The target is a type II toxin-antitoxin system VapC family toxin from the Rhizobium/Agrobacterium group.

Target sequence: MRPAGPIYLNTNVLISLGEAGSLIGRQLLQMIALQKPDDAPVFLTSRLAFAELMVKPLREKDSVMASLYSAWAMSSPWLCVCEVDDRVLDLAALLRAGASRVKLPDAIHLACAIVHKCPLFMTFDLALQAVPVLDHPFLGPVDMAPLSIIRPDDTSLTALLESLSS

Starting minibinder: MEEVIEEFERLLERFVRSPNSFEPFLEAARAAERIVERHGLSERTGIHLFFALLSAYGTRDAREARELSRAAIESE

Computed backbone of the complex, before any changes:
């Protein structure tokens, strides 16, 4: 069952792609390797993710890792990087107003996934739950496509790999 | 390490001249994996070479890939 759109990767999942010794990272690389040049990118994330991701290589002066992350952010056939624009920020505010436990960075990531109609949101964070039905207090119901939050583990990634191989 | 860089760059040149499709990319990725193994390079370098090939996949422009691969191999 192939996903109907790109899979949104939270920052901690992107970190796994670049780290040696990660089984989860290797499975994500396999999903990238299954792409064809005419396919839309399999993954999507936001500019916010790169602000978070770049902190460690800048702090550690790791120019090699900084170069890799910069290349990911520019133009990748496997990763679409969306802007954090007014539409995203307005939705993030609504998400946070409706769920006070959701911190603003997480709300921005979720808002990006919703705006871009991602069917799946991938994160290691235990605090993120199902996305609620949104009702704007002044504008009424918000029409949004279904979005499922998944944690990457061997079972979920194996199932995704099988669906992409068909 | 200059020999290893040149070996990868020859692989990259063959790749960008091949048909722009999935199977040649997989063949190039496996060839890069063999370079890593033959020269005792780290898994991290292998990941960087994979993304270097991926940056050229679809675009057929090897310039970014050469920069990424050189930086990774020189860091060994």
């Amino acid at each position: 069952m192939r996903p109907a759109g790109p899979i949104y990767l939270n920052t901690n999942v992107l970190i796994s792609l670049g780290e040696a010794g990660s089984l989860i990272g290797r499975q994500l690389l396999q999903m990238i390797a299954l792409q064809k040049p005419d396919d839309a990118p399999v993954f999507l994330t936001s500019r916010l993710a790169f602000a978070e991701l770049m902190v460690k290589p800048l702090r550690e002066k790791d120019s090699v890792m900084a170069s890799l992350y910069s290349a990911w952010a520019m133009s990748s056939p496997w990763l679409c990087v969306c802007e954090v624009d007014d539409r995203v920020l307005d939705l993030a505010a609504l998400l946070r107003a409706g769920a006070s436990r959701v911190k603003l960075p997480d709300a921005i990531h979720l808002a990006c996934a919703i705006v871009h109609k991602c069917p799946l949101f991938m994160t290691f964070d235990l605090a993120l739950q199902a996305v609620p039905v949104l009702d704007h207090p002044f504008l009424g119901p918000v029409d949004m496509a279904p979005l499922s939050i998944i944690r990457p583990d061997d079972t979920s990634l194996t199932a995704l790999l099988e669906s992409l191989s068909s | 390490m200059e020999e290893v860089i040149e070996e990868f760059e020859r692989l990259l040149e063959r790749f960008v001249r091949s048909p722009n499709s999935f199977e040649p990319f997989l063949e190039a990725a496996r060839a890069a994996e063999r370079i890593v193994e033959r020269h005792g390079l780290s898994e991290r370098t292998g990941i960087h070479l994979f993304f270097a090939l991926l940056s050229a996949y679809g675009t057929r422009d090897a310039r970014e890939a050469r920069e990424l691969s050189r930086a990774a191999i020189e860091s060994e």

All structures and binding effects here are computed predictions, not measurements.

Step 1 is F51Y. The binder's F51, on helix 3, sits against target L29, I32, L68, W72 and W78. The substitution leaves a far weaker predicted binder, with no reliable pose. The added hydroxyl may be hard to accommodate in this greasy pocket.

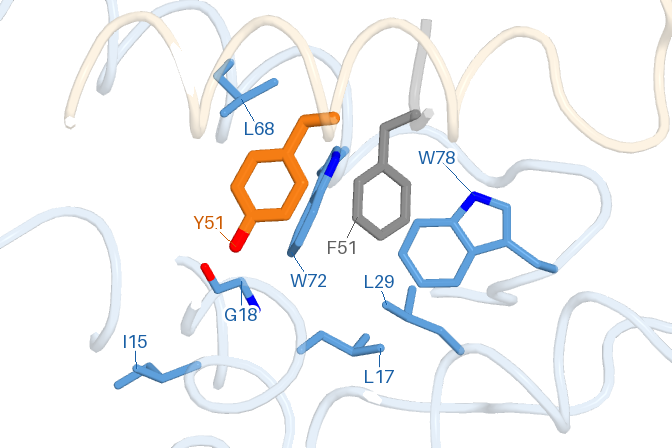
F51Y, with the old side chain gray, the new one orange, and target residues including L29, W72 and W78 blue. In every panel, a dashed line is a polar contact in that particular model; the description keeps to bonds found in a majority of the models.

Step 2 tries F51W in the same hydrophobic pocket. The variant is predicted to underperform the parent, still the starting design, by a wide margin. It cannot be placed with confidence, perhaps because the larger indole does not fit with the neighboring side chains as they are.

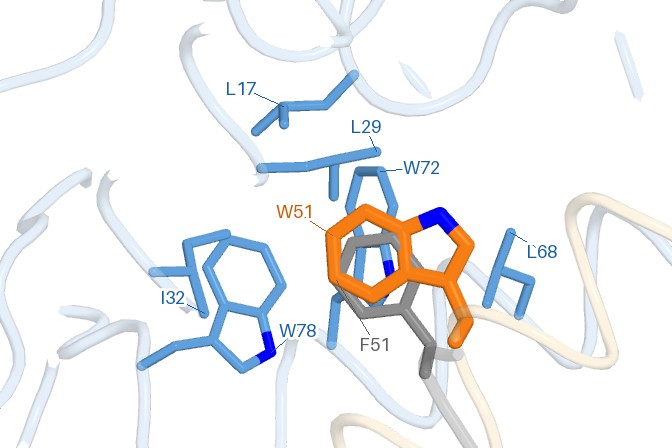
F51W among target L29, I32, L68, W72 and W78.

Step 3 is I47W, replacing a helix 3 residue that lies against target G18 and A20. In the modelled complex, this change reduces affinity. The pose becomes uncertain; tryptophan is plausibly too bulky for a spot so close to the target's backbone.

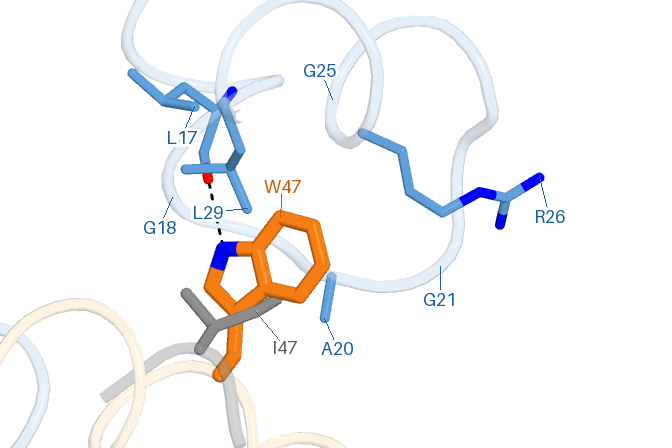
I47W near target G18, A20, R26 and L29.

Step 4 pairs H48N with F50E on helix 3. H48 touches target V64, M65 and L68, while F50 covers target L29 and A33. Relative to the parent, the predicted interaction is much weaker. No convincing complex emerges. A carboxylate against nonpolar residues is a likely cost, though this step does not separate the substitutions.

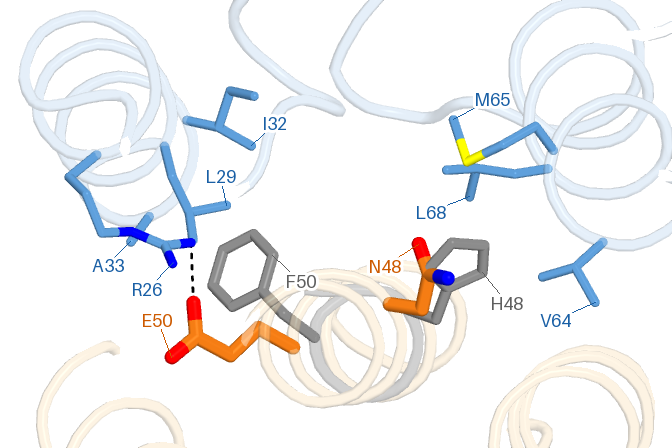
H48N and F50E with target L29, A33, V64, M65 and L68.

Step 5 combines R44N and F51M. R44, on helix 3, forms a salt bridge with target D62, and F51 fills the pocket by target W72 and W78. The variant shows much poorer predicted binding and has no dependable pose. Losing the charge and losing the flat aromatic ring could both contribute.

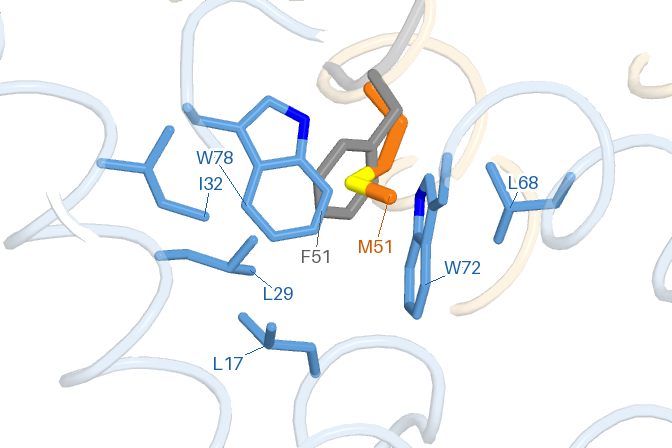
F51M laid onto the parent's pose, beside target L29, W72 and W78.

Step 6 is I47V plus L68Y. I47 meets target G18 and A20, and the binder's L68, on helix 4, meets target S67 and A71. Introduce both and you get a steep decline in predicted binding. Without a trustworthy pose, it is unclear whether valine is too short, tyrosine too large, or both.

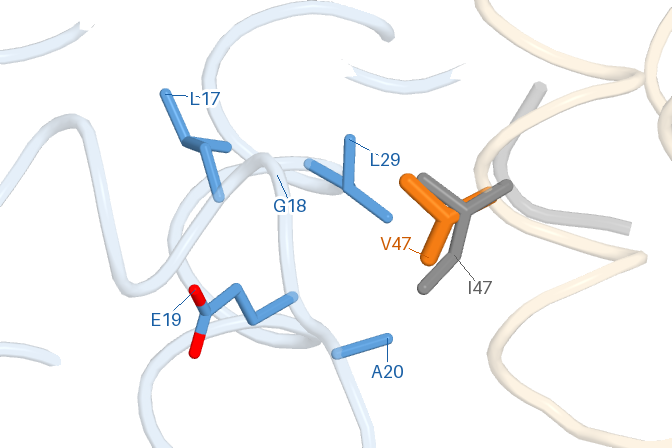
I47V beside target G18, E19 and A20.

Step 7 brings F22A and I47Y. F22, on helix 2, rests on target A33 and L34, and I47 on target G18 and A20. The pair leaves a weaker predicted binder. A22 only grazes target A33, while Y47 reaches target E19, A20 and L29. Binder F50, F51 and Y57 also lose touch with target A33, I32 and K36, respectively, suggesting a wider loosening that either substitution could cause.

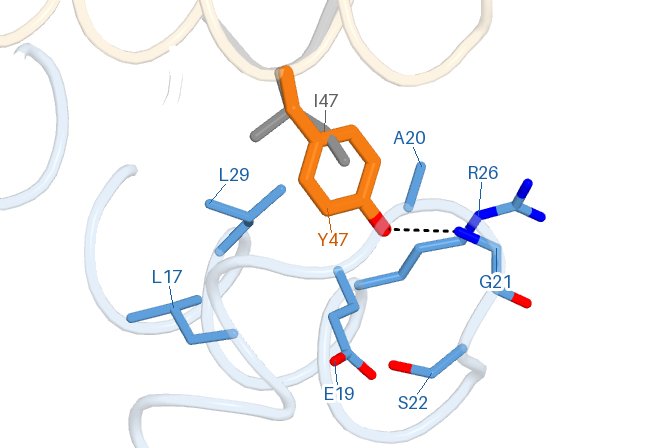
I47Y with target E19, A20 and L29.

Step 8 is Y57L, in a binder loop. Y57 hydrogen-bonds to the backbone of target Q35 and leans on target K36 and P37. The variant is expected to fall far short of the parent. Its placement is unresolved, possibly because a leucine side chain cannot supply that hydrogen bond.

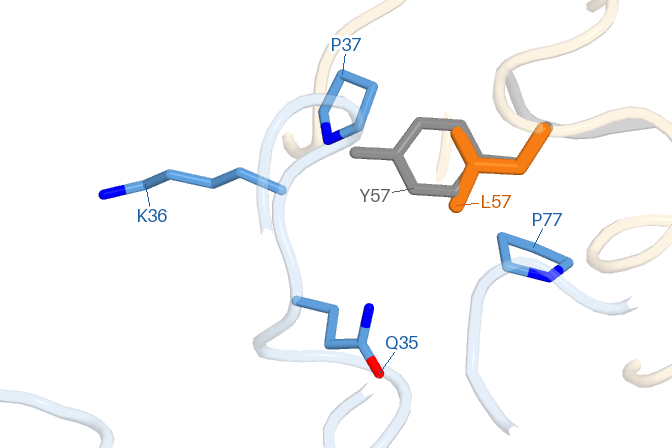
Y57L laid onto the parent's pose, near target Q35, K36 and P37.

Step 9 combines Y57R at that loop position with E64P, which replaces a helix 4 residue touching target A71. The change is modelled as affinity-enhancing, and this variant becomes the parent. R57 keeps the bond to the target's Q35 backbone without tyrosine's packing, P64 makes no lasting contact, and binder I47 loses target A20. Arginine's long, hydrogen-donating side chain may suit the exposed backbone, but the contacts do not explain the gain, and neither substitution can be credited alone.

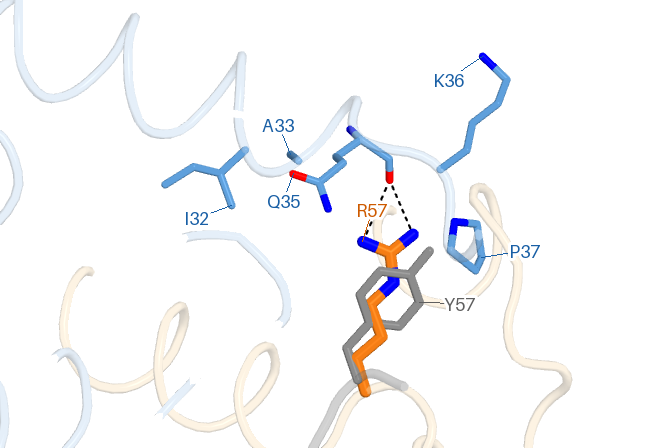
Y57R beside target I32, A33, Q35 and P37.

Step 10 is I47N with A72Y. I47 now lies against target G18, and A72, on helix 4, just brushes target V64. Together they make the computed interaction far weaker than the parent's. No clear pose is found. A poorly satisfied amide at 47 or crowding at 72 could be responsible.

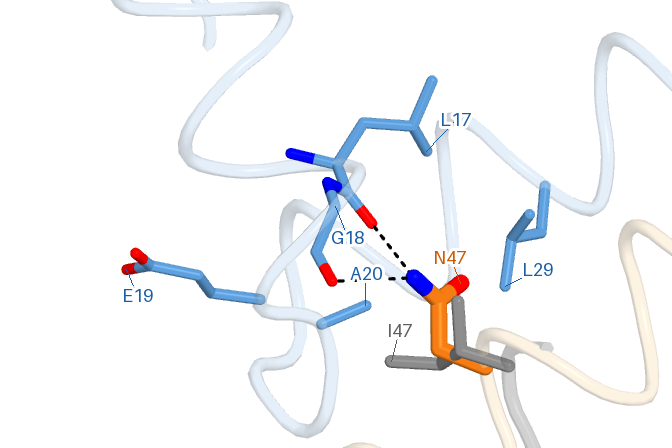
I47N near target L17, G18 and A20.

Step 11 changes two neighbors, F50V and F51W. In this parent, F50 touches target L29, I32 and A33, and F51 still occupies its pocket. The variant shows better predicted binding, and both substitutions are carried forward. W51 hydrogen-bonds to the backbone of target L17 and nestles among target L17, L29, L68, W72 and W78, while V50 hardly reaches target L29. Binder F22 gains target A33, I47 regains target A20, and R57 bonds to the target's I32 backbone, although L54 loses target W78.

Compare step 2, where F51W alone fares badly. Shrinking residue 50 may give the indole room to settle and use its NH, but this parent also carries R57 and P64, so valine's role remains an inference.

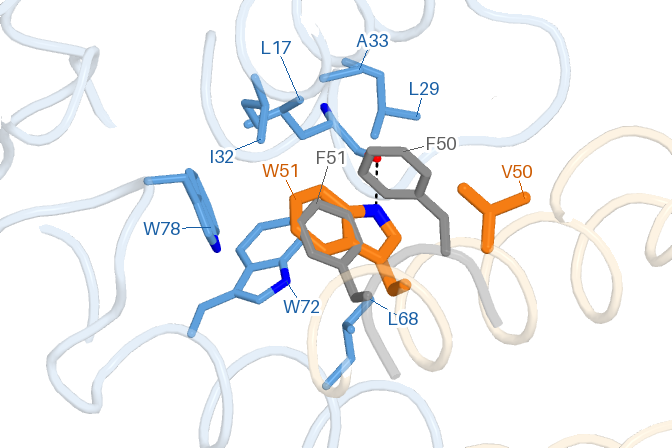
F51W and F50V with target L17, L29, W72 and W78.

Step 12 puts L68I and A72P into helix 4, where binder L68 touches target S67 and A72 skims target V64. What you get is a sharp drop in predicted binding, with no credible pose. Proline may disrupt the helix here, and beta-branched isoleucine is also a poorer helix former than leucine.

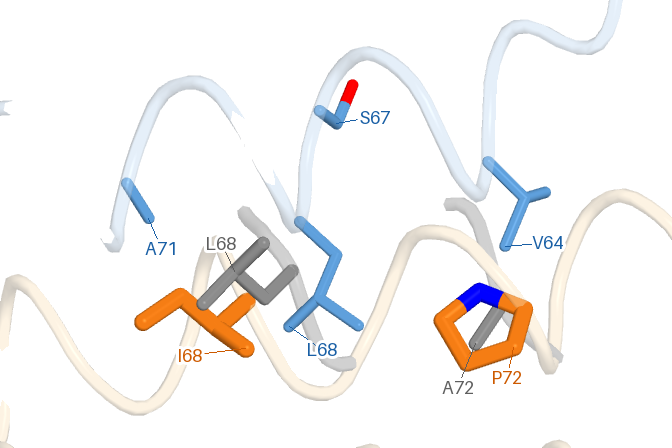
L68I and A72P opposite target V64, S67 and A71.

Step 13 is F22K, replacing the ring that covers target A33 and L34. It leaves the binder weaker in the prediction. K22 finds no stable partner and the pose shifts. Binder W51 picks up target I32 and S55 hydrogen-bonds with target S75, but N20, R44 and I47 lose target P37, D62 and G18, respectively. The phenyl ring probably helps hold the binder's orientation, which would also fit step 7.

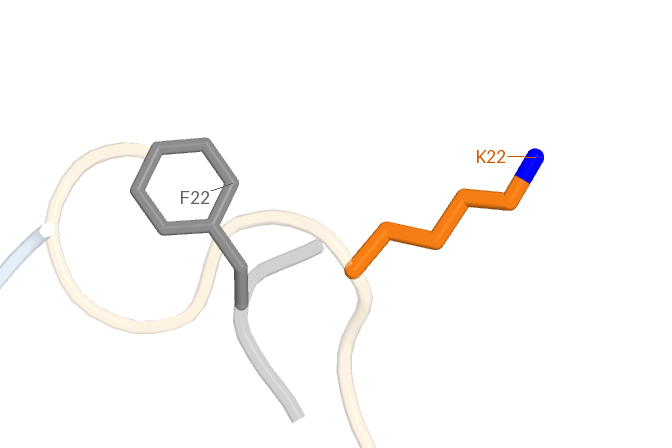
F22K, with the parent laid onto the new pose and no target residue near enough to draw.

Step 14 tests R44N alone, at the salt bridge to target D62. The variant is predicted to underperform the parent. N44 makes only a glancing contact with target A20, and binder H48 loses target L68. A short, neutral amide presumably cannot replace arginine's reach and charge.

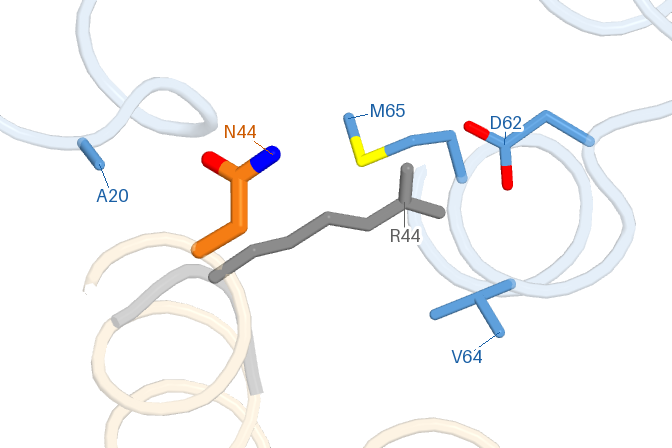
R44N with target A20, D62 and M65.

Step 15 is I47L, at the contact with target G18 and A20. This change raises the modelled affinity and joins the parent. L47 keeps target G18 and trades A20 for E19. Size and hydrophobicity are essentially unchanged, so moving the branch point farther out likely gives a better fit along this stretch of the target.

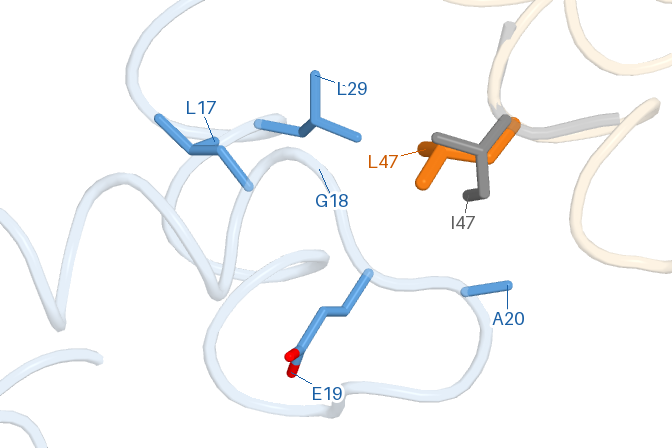
I47L against target G18, E19 and A20.

Step 16 pairs W51Y with R57L. W51 sits in the pocket, bonded to the backbone of target L17, and R57 now touches target A33 and bonds to its backbone. Relative to the parent, the predicted interaction is far weaker. Y51 retains tryptophan's partners and hydrogen bond, and binder L54 regains target W78, but L57 merely grazes target P77. The lost bond at 57 is a plausible cause, echoing step 8, although tyrosine may also fill the pocket less well.

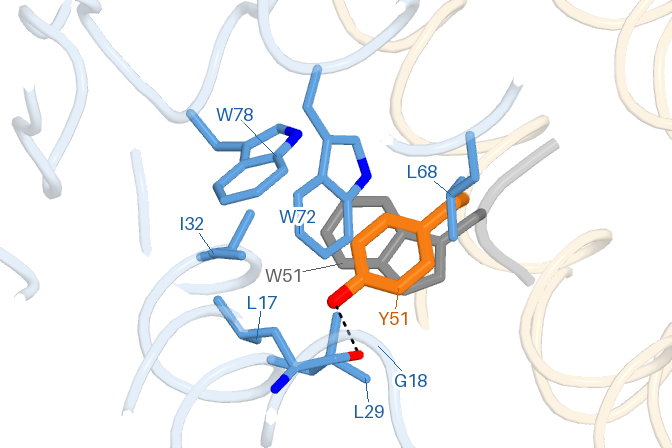
W51Y among target L17, L29, W72 and W78.

Step 17 is R44E with V50P. R44 pairs with target D62, while V50 only skims target L29. The variant shows much poorer computed binding and cannot be positioned reliably. Glutamate probably repels target D62, and proline could distort helix 3, which carries much of the interface.

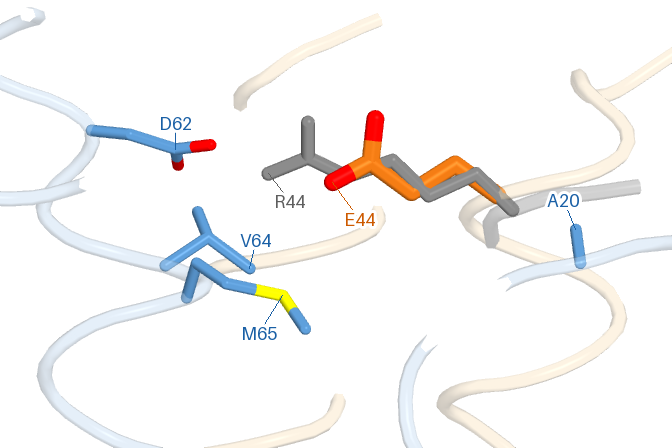
R44E laid onto the parent's pose, near target D62, V64 and M65.

Step 18 tries H48N alone, replacing the histidine against target V64, M65 and L68. Introduce it and you get an improvement in predicted binding, so it is kept. N48 touches those residues only lightly, and binder L68 loses target S67. These contacts do not explain the gain, though a smaller side chain might ease crowding. The result points toward F50E as the trouble in step 4, with the caveat that the parent differs.

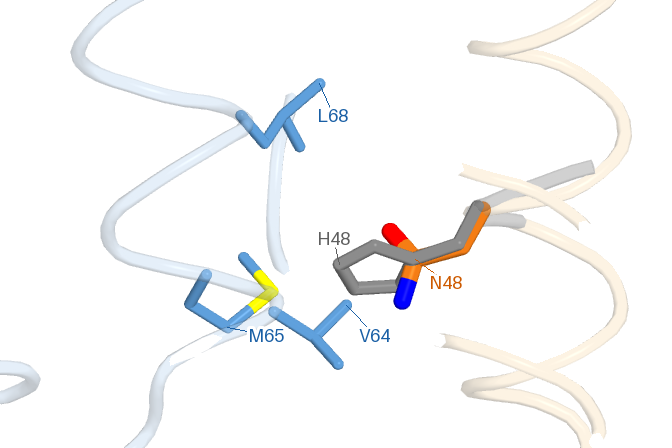
H48N facing target V64, M65 and L68.

The best design overall carries I47L, H48N, F50V, F51W, Y57R and E64P. It is predicted to bind far better than the starting design, and its interface is modelled with confidence.

Final sequence: MEEVIEEFERLLERFVRSPNSFEPFLEAARAAERIVERHGLSERTGLNLVWALLSARGTRDARPARELSRAAIESE

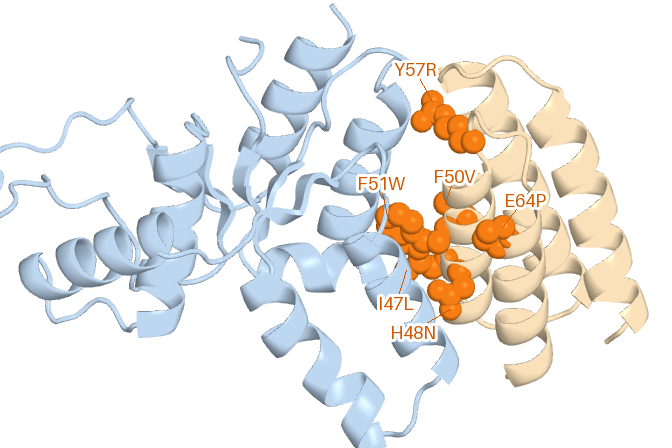
The whole final complex, with the target pale blue, the binder pale orange, and side chains that differ from the start as orange spheres.

Against this target, the predictions favor an aromatic anchor at binder position 51, in the pocket lined by target L17, L29, L68, W72 and W78. Tryptophan offers both packing and a backbone hydrogen bond, but it succeeds here only alongside the smaller V50, in a binder carrying R57 and P64. Around it, the predictions favor phenylalanine at 22 over target A33 and L34, arginine at 44 for target D62, leucine at 47 along target G18 and E19, asparagine over histidine at 48, and a long hydrogen-bond donor at 57 for the target backbone from I32 to Q35. Binder N20, F25 and L54 also contact the target, but no step varies them.

The predictions disfavor removing the ring at 22 or the positive charge at 44, and placing a bulky aromatic at 47, tyrosine at 51 or leucine at 57. Glutamate at 50 and proline at 50 or 72 also look risky, although each appears only together with another substitution.